Mutating an antibody Fv against an NADH:ubiquinone oxidoreductase subunit

The target is the NADH:ubiquinone oxidoreductase 24 kD subunit from Desulfomonile tiedjei.

Target sequence: MRVITVCVGSACHLKGSHEIIDYFKKAIKDARLDSEVELKGTFCMDKCTEGVNILIDEDPFHASSVDDAHQIFQTEILQKRK

Starting Fv, numbered sequentially along VH and along VL: VH: QVQLQESGPGLVKPSETLSLTCTVSGGSITEKYTWWGWIRQPPGKGLEWIGSISDQELLLYNPSLKSRVTISVDTSKNQFSLKMNSMTAADTAVYYCARLDGYYDYSTGRPVSKYFAYWGQGTLVTVSS VL: QSALTQPPSVSGAPGQRVAISCTGSSANIGAGWGVHWYQQLPRTAPKLLIYGNTNRASGVPDRFSGSQSGTSASLVITGLQPEDEADYFCQSTDYILDALVFGTGTKVTVL

In silico complex, binder last:
């Protein structure tokens, strides 16, 4: 089970976390990874200076756009499916 | 106005799974930017947040309970549910469902954390053999 | 194991002022997450009273007021009335526990 964690603090909300969560939901469904990838939230310290805070398992990432989230999903989830 | 109502069994045997449903009326559980949660209160004791689920089905669980808890939604019925495994006598409590709201304080530039804006009436769950 | 501590009880005569403290830490109140307050009348569900330290929920009388300073918060009831006899809980977010956390609760008795 792989885990995508998205910060749900209000500062990350203002930087587009809701749209990034929508992207991840659709991407997981389209790749048929519903039983292999979990999407969840965290009350991080809300330090979203570099974009929305994201964890792939325990590895930290930042996304300032849906395009950034797309690239993270490609490199960290899809290219690492095996 | 949004109203919440808990339903489910009032009695659960030790080691079994609790299953509760919250029915929402006067509003939609898919309303953008909303969170829906479960809280419990042992008789004569304080309140404990169990977990929450957003309009986007994003999950937040109390880390002390997360290994035993599953929260889910059924958007066609405007309901969300709690499943808690491996019940013991210590889990005897009134269980509440609630809607969570939050906001950003522009005057201070700081977020204000989520709070429980609307509560259901609660349902007593007793764990007894 | 509550991250927020409240006195177990306070009391006052009708018309008096009572104050309920909520003591937290740098991981919760001190981090600026805001403090919320709930009133729970006997055998009823909690009801939102104050949110974001100082904002009264709809329908809450102005004799209820909240404040926050440092790692602590306070709920003040002025002009205490018999119907104010209830349990009161504070609540915030703790970023170390990664949880929403409630205070230990305070019973207000009207003498």
């Amino acid at each position: 089970m792989r885990v995508i964690t998205v910060c749900v603090g209000s500062a990350c909300h203002l930087k587009g976390s809701h749209e990034i969560i929508d992207y991840f939901k659709k991407a997981i469904k389209d790749a048929r990874l519903d039983s292999e990838v979990e999407l969840k939230g965290t009350f991080c310290m809300d330090k979203c200076t570099e974009g929305v805070n994201i964890l792939i398992d325990e590895d930290p990432f930042h996304a300032s756009s849906v395009d950034d989230a797309h690239q993270i999903f490609q490199t960290e989830i899809l290219q690492k499916r095996k | 106005q949004v109203q919440l109502q808990e339903s489910g069994p009032g009695l659960v045997k030790p080691s079994e799974t609790l299953s509760l449903t919250c029915t929402v009326s006067g509003g939609s559980i898919t309303e953008k930017y909303t969170w829906w949660g479960w809280i419990r209160q042992p008789p004569g004791k304080g309140l404990e947040w169990i977990g929450s689920i957003s309009d986007q089905e994003l999950l937040l669980y109390n880390p002390s309970l997360k290994s035993r808890v599953t929260i889910s939604v059924d958007t066609s019925k405007n309901q969300f549910s709690l499943k808690m495994n491996s019940m013991t006598a210590a889990d005897t409590a009134v269980y509440y469902c609630a809607r969570l709201d939050g906001y950003y304080d522009y005057s201070t530039g700081r977020p204000v954390s989520k709070y429980f804006a609307y509560w259901g009436q609660g349902t007593l769950v007793t764990v007894s053999s | 194991q509550s991250a927020l501590t409240q006195p177990p009880s306070v009391s006052g005569a009708p018309g008096q002022r009572v104050a309920i403290s909520c003591t937290g830490s740098s991981a919760n109140i001190g981090a600026g997450w805001g403090v919320h307050w709930y009133q729970q009348l006997p055998r009823t569900a909690p009801k939102l009273l104050i949110y974001g330290n100082t904002n009264r929920a709809s329908g809450v009388p102005d004799r209820f007021s909240g404040s926050q300073s440092g790692t602590s918060a306070s709920l003040v009831i002025t002009g205490l009335q018999p119907e104010d006899e209830a349990d009161y809980f504070c609540q915030s977010t703790d970023y170390i526990l990664d949880a929403l956390v409630f205070g230990t609760g305070t019973k207000v008795t009207v003498l």

All structures here are modeled, and every effect on binding is a prediction rather than a measurement.

Q: What happens when the starting design receives VH Y33->S and VH Q56->Y?

A: Predicted affinity is lower, so neither is kept. VH Y33 originally lies against target H13 and H18, while VH Q56 hydrogen bonds to target H18 and D22. Serine gives up a ring and tyrosine may crowd this helix, but the variant has no reliable pose to confirm either explanation.

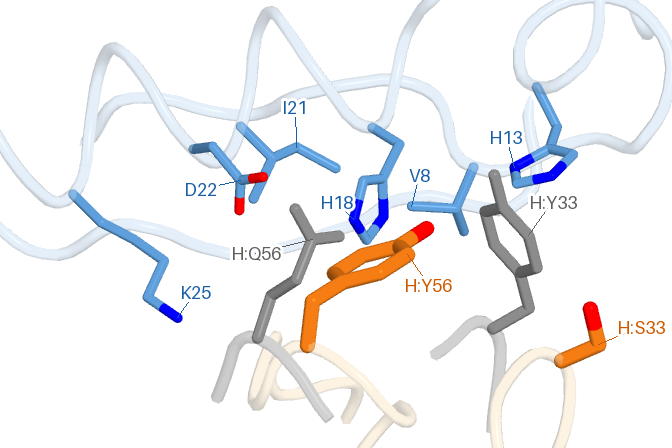
VH Q56->Y and VH Y33->S near target H13, H18 and D22, with old side chains gray, new ones orange and target residues blue. Dashes in these pictures mark polar contacts in a single prediction; the text counts only contacts that most of the models share.

Q: How does the starting design respond to VH G102->E, VL G34->A and VL Y95->R?

A: Predicted affinity is higher, and this becomes the best design so far. Where glycine made no lasting contact, VH E102 hydrogen bonds to target H13. VH V112 also gains a backbone hydrogen bond with target G9, although VH Y33 leaves target H13. VL position 34 still has no steady contact, and VL R95 meets target M45 as tyrosine did. The new bonds plausibly explain the gain, but no mutation is tested alone.

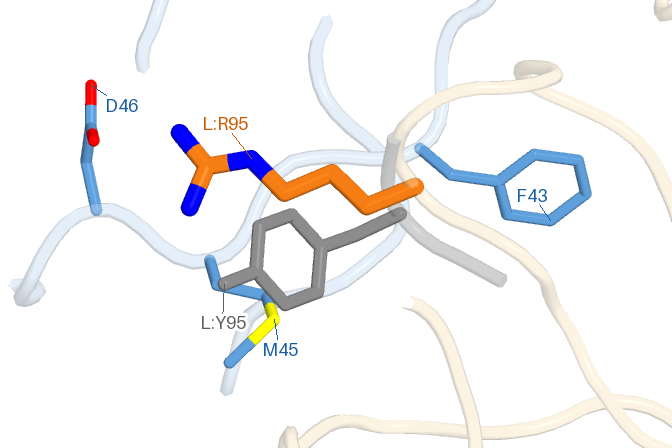
VL Y95->R beside target F43, M45 and D46.

Q: Building on that design, what do VL D98->G and VL L100->V do?

A: They are expected to reduce affinity and are dropped. VL D98 hydrogen bonds to target T42 and the backbone of F43, whereas glycine only grazes F43. The shorter VL V100 still touches target F43, so the missing polar anchor is the likelier cause.

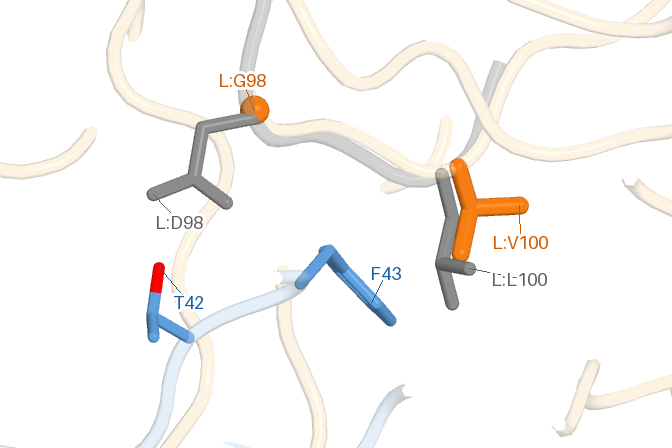
VL D98->G and VL L100->V beside target T42 and F43.

Q: What about VH K32->D, VH Y104->E and VL D98->N?

A: This set is predicted to be harmful and is discarded. VL N98 preserves the hydrogen bonds to target T42 and F43. However, VH D32 scarcely reaches target H18, VH E104 keeps target L14 but loses A11, and VH E102 loses its bond to target H13. A carboxylate probably suits the nonpolar A11 and L14 less well than a ring does.

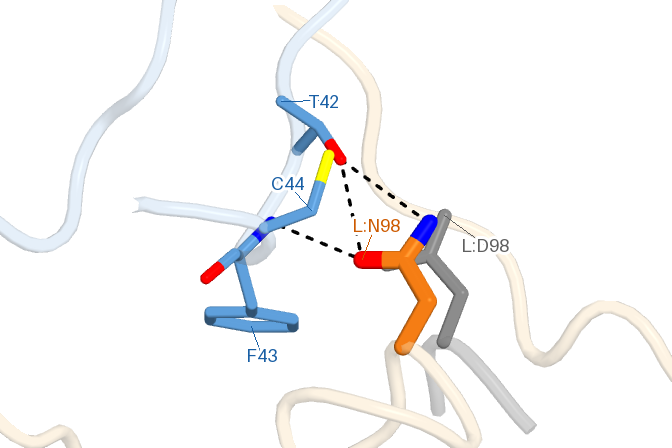
VL D98->N beside target T42, F43 and C44.

Q: How does a variant with VH L60->A and VH Y104->G fare?

A: Its predicted affinity is far lower, and it is set aside. VH L60 spans target V8, G41, T42 and F43, while alanine reaches only F43. VH G104 gives up target A11 and L14. Both mutations remove hydrophobic surface, and new contacts such as VH Y106 with target A11 apparently cannot compensate.

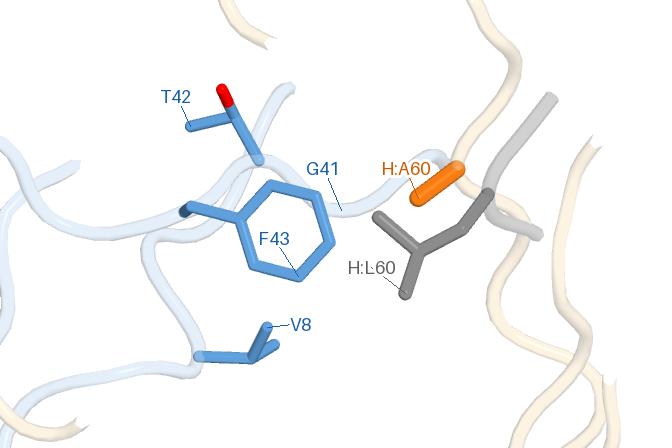
VH L60->A with target V8, G41, T42 and F43.

Q: What follows from VH L58->F, VH Y104->V and VL L100->Y?

A: They are predicted to destabilize the complex greatly and are not kept. VH F58 adds target V6, V8 and I21 to leucine's contacts, and VL Y100 stays on target F43. Meanwhile, VH V104 loses target A11, and the bond from VH E102 to target H13 disappears. Those losses or crowding by the new rings may be responsible; touching more residues need not mean fitting better.

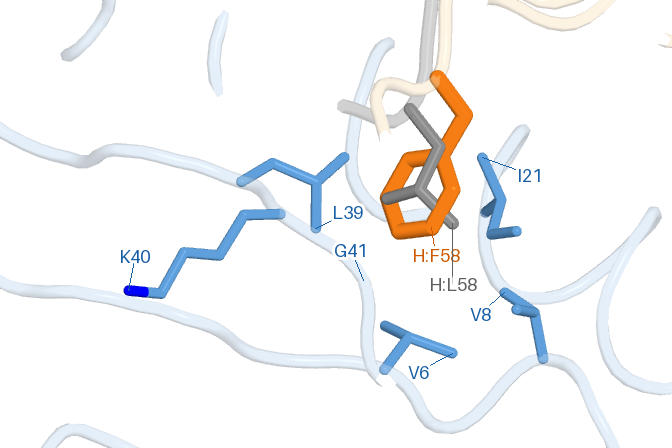
VH L58->F among target V6, V8, I21 and L39.

Q: What is the effect of VH Q56->M with VL R95->Y?

A: The pair is expected to enhance affinity and gives the new best design so far. VH M56 replaces glutamine's hydrogen bonds with close packing along target H18, I21 and D22. Nearby, VH E57 gains a salt bridge to target K25, and VH L58 reaches target V6. VL Y95, the original residue, keeps contact with target M45. A better-seated VH loop could explain the gain, but so could the restored tyrosine.

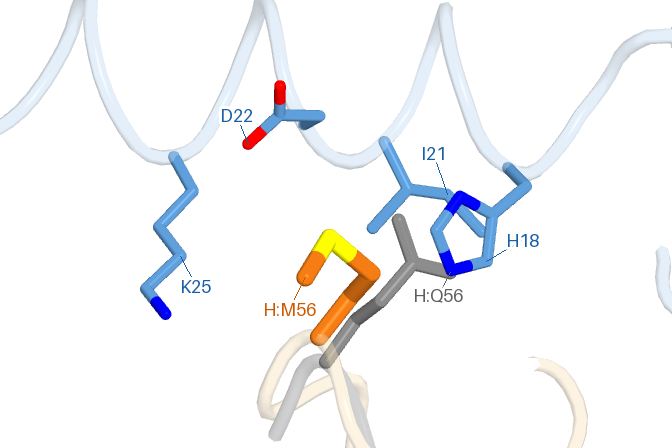
VH Q56->M beside target H18, I21, D22 and K25.

Q: From this new design, where do VH K32->E and VH Y61->R lead?

A: Predicted affinity is about the same, so neither is adopted. VH R61, unlike tyrosine, engages the target through a salt bridge to E38, while VH E32 largely withdraws from target H18. The effects may cancel, or both may be small.

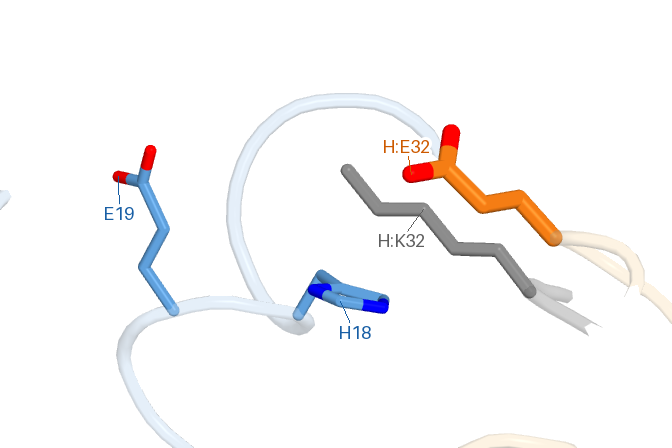
VH K32->E near target H18 and E19.

Q: How do VH K32->S, VH M56->Q and VL L100->M compare with the best design so far?

A: They are predicted to be harmless but bring no gain, and are left out. VH S32 loses target H18, VH Q56 recovers its hydrogen bonds, VH L58 leaves target V6, and VL M100 maintains contact with target F43. Because glutamine returns without a net penalty, methionine at VH position 56 cannot be called essential.

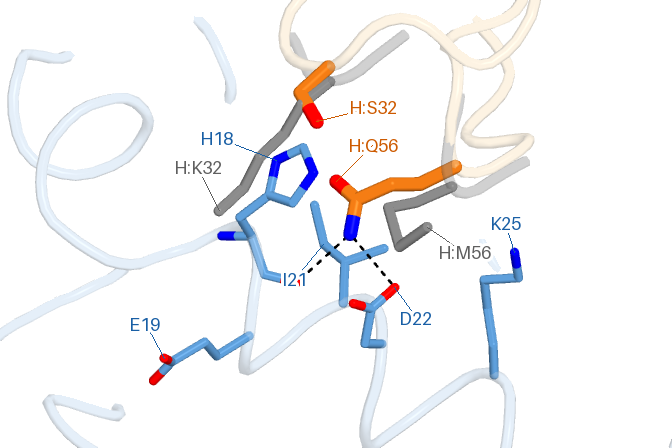
VH M56->Q and VH K32->S near target H18, I21, D22 and K25.

Q: What do VH L59->F, VH V112->A and VH K114->I do together?

A: Predicted affinity is lower, and the variant is dropped. Backbone hydrogen bonds vanish between VH position 59 and target G41, and between VH position 112 and target G9. VH A112 also loses target L14, VH I114 remains peripheral, and VH E102 no longer bonds to target H13. The side-chain changes seem to disturb backbone pairing.

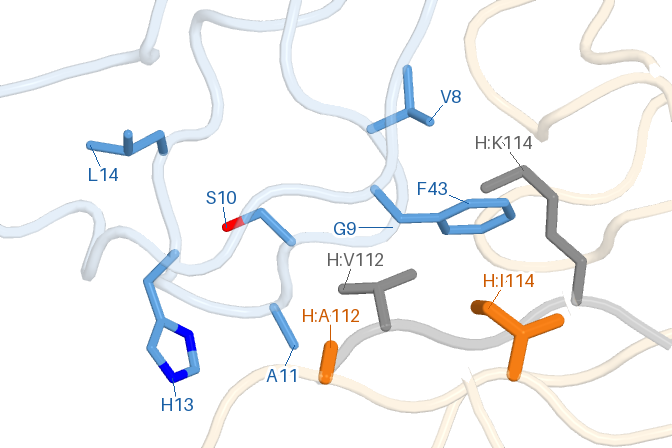
VH V112->A and VH K114->I near target G9, S10, L14 and F43.

Q: Suppose the mutations are VH P111->L and VL T93->R. What results?

A: They are expected to reduce affinity sharply and are rejected. VH L111 still meets target M45, while VL R93 exchanges threonine's packing against target F43 for a hydrogen bond to its backbone. The binder shifts, breaking the salt bridge from VH E57 to target K25. Arginine's bulk or the loss of proline's rigidity could drive that movement.

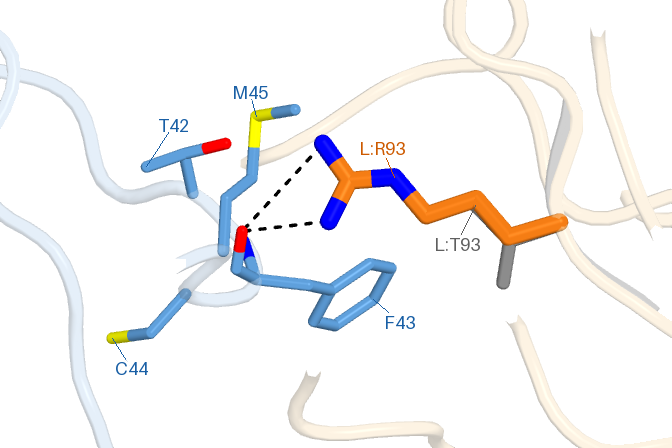
VL T93->R near target F43, C44 and M45, with the earlier binder superposed on the variant's pose.

Q: How does the complex respond to VH L60->W and VH Y104->F?

A: Predicted affinity is much lower, and neither is retained. Beforehand, VH L60 rests against target V8, G41 and F43, and VH Y104 against target A11 and L14. Phenylalanine preserves the ring, which makes an oversized tryptophan the likelier cause, but the variant's placement is too uncertain to tell.

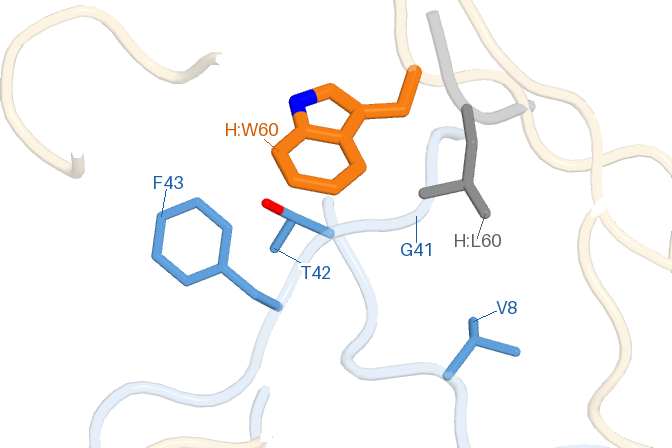
VH L60->W with target V8, G41, T42 and F43.

Q: What comes of VH K32->G, VH L59->V and VH Y104->R?

A: The combination is predicted to be very harmful and is discarded. VH G32 loses target H18, VH V59 keeps its backbone bond to target G41, and VH R104 retains target L14 without A11. Packing at target V6 and G9 also diminishes. Since losing the VH K32 contact was tolerated earlier, suspicion falls more on arginine, though glycine could also loosen its loop.

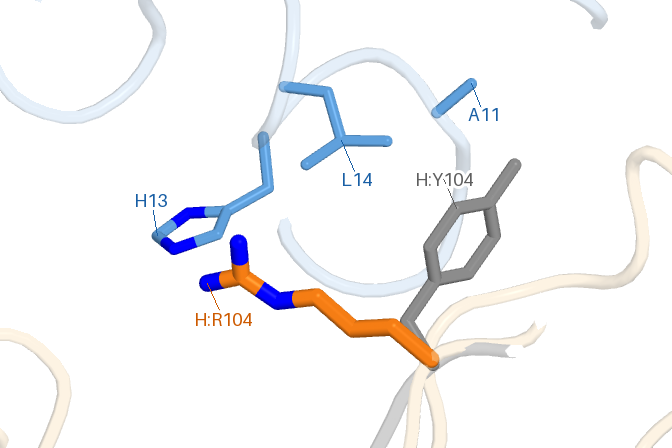
VH Y104->R beside target A11, H13 and L14.

Q: And VH K32->R with VL L100->M?

A: Expected affinity is essentially unchanged, so the best design so far stands. VH R32 adds a hydrogen bond to target H18 and a salt bridge to target E19, while VL M100 takes leucine's place against target F43. The new polar contacts may only repay the cost of displacing water.

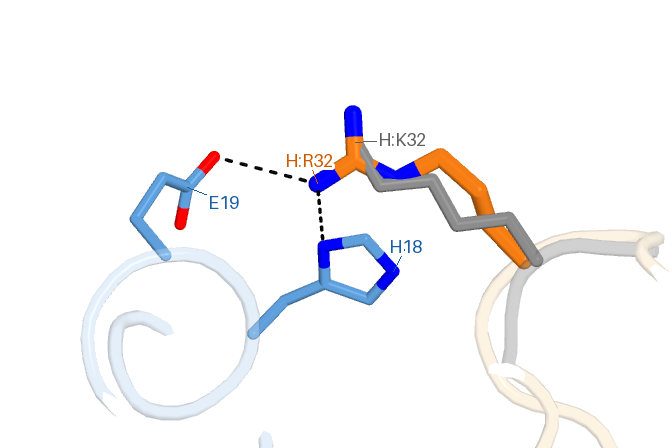
VH K32->R near target H18 and E19.

Q: What happens with VH Y33->I and VH L60->Y?

A: They are predicted to destabilize the complex severely and are dropped. VH position 33 moves from target H18 to G9, S10 and H13. VH Y60 touches target T42 and F43 but loses V8 and G41. The binder settles differently, without the salt bridge from VH E57 to target K25, perhaps because a ring cannot fit leucine's space.

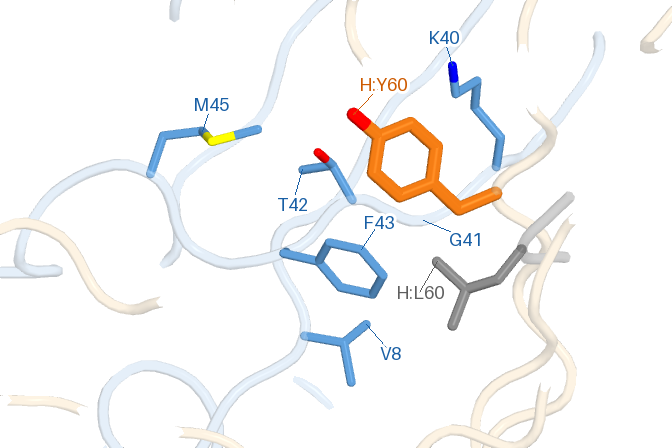
VH L60->Y among target V8, G41, T42 and F43.

Q: How do VH K114->F and VL A99->Q fare?

A: This pair is predicted to be harmless, with no clear benefit, and is not adopted. VH F114 sits against target V8 and F43, which lysine only brushed, while VL position 99 remains at the edge of F43. The contacts do not explain why the added packing brings nothing.

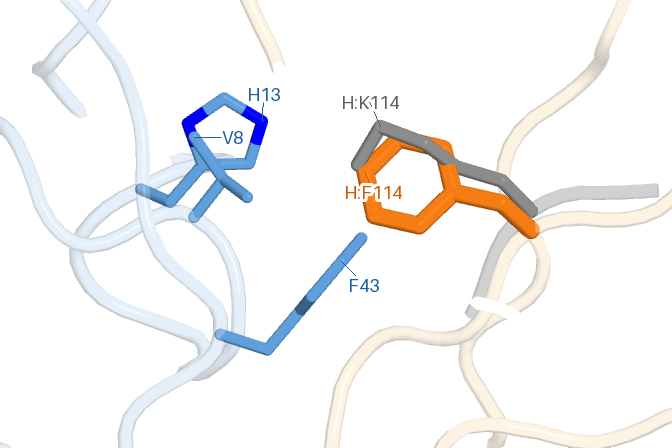
VH K114->F near target V8, H13 and F43.

Q: What is the outcome of VL T93->R with VL D98->T?

A: Predicted affinity is far lower, and both are left behind. VL R93 touches target F43 and bonds to the backbone of C44, but VL T98 loses aspartate's bonds to target T42 and F43. The binder shifts and loses contacts with target D22 and K25. Both variants containing VL R93 move, suggesting that arginine is too long here.

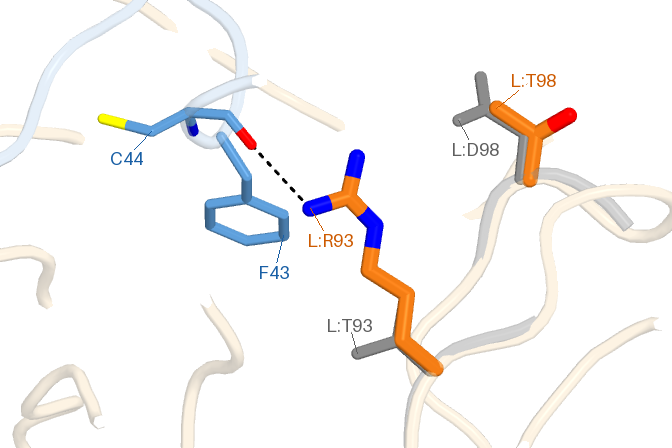
VL T93->R and VL D98->T near target F43 and C44, with the earlier binder superposed on the variant's pose.

Q: What about VH Y33->R, VH L58->W and VL A31->F?

A: They are expected to reduce affinity greatly and are not kept. Beforehand, VH Y33 touches target H18, VH L58 nestles among target V6, I21 and L39 through G41, and VL A31 meets target M45. Larger rings may overfill these sites, but no dependable pose emerges to show the cause.

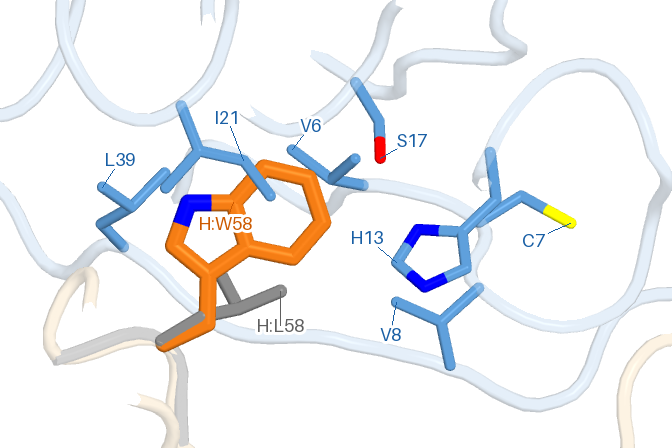
VH L58->W near target V6, V8, I21 and L39, with the variant superposed on the earlier design's pose.

The best design overall carries VH Q56->M, VH G102->E and VL G34->A, with VL position 95 back to tyrosine. Its predicted affinity is far higher than the starting design's, and its interface is modeled with moderate confidence.

Final sequence: VH: QVQLQESGPGLVKPSETLSLTCTVSGGSITEKYTWWGWIRQPPGKGLEWIGSISDMELLLYNPSLKSRVTISVDTSKNQFSLKMNSMTAADTAVYYCARLDEYYDYSTGRPVSKYFAYWGQGTLVTVSS VL: QSALTQPPSVSGAPGQRVAISCTGSSANIGAGWAVHWYQQLPRTAPKLLIYGNTNRASGVPDRFSGSQSGTSASLVITGLQPEDEADYFCQSTDYILDALVFGTGTKVTVL

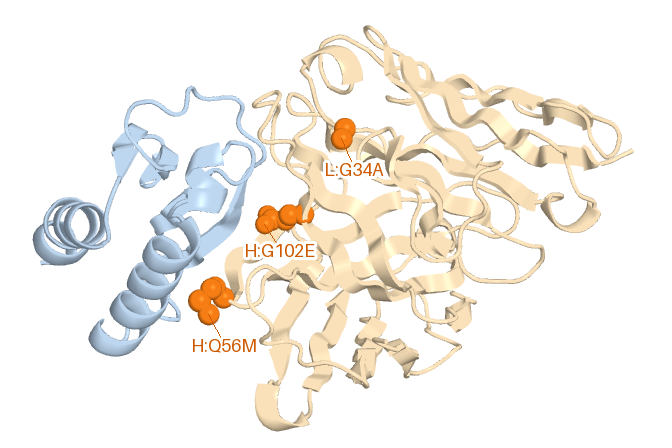
The final complex, with the target pale blue, the binder pale orange and the side chains from VH Q56->M, VH G102->E and VL G34->A as orange spheres.

The predictions favor a binder that covers this target's nonpolar patches with closely sized side chains. Leucines at VH positions 58 and 60 suit the surface around target V6, V8, I21 and G41, while VH Y104 covers target A11 and L14. VH W49, VL W33, a compact VL T93 and leucine or methionine at VL position 100 surround target F43. VH Y33 and methionine or glutamine at VH position 56 lie against the helix at target H18.

The favored polar anchors are VH E102 to target H13, VL D98 to target T42 and F43, and VH E57 to target K25, along with backbone bonds from VH L59 and V112 to target G41 and G9. VH position 32 accepts several polar residues, and extra salt bridges to target E19 or E38 bring no evident gain. Although the mutations are never tested singly, the predictions argue against aromatic rings at VH positions 58 and 60, alanine at VH position 60, arginine at VL position 93, and losing either the VH Y104 ring or the VL D98 hydrogen bonds.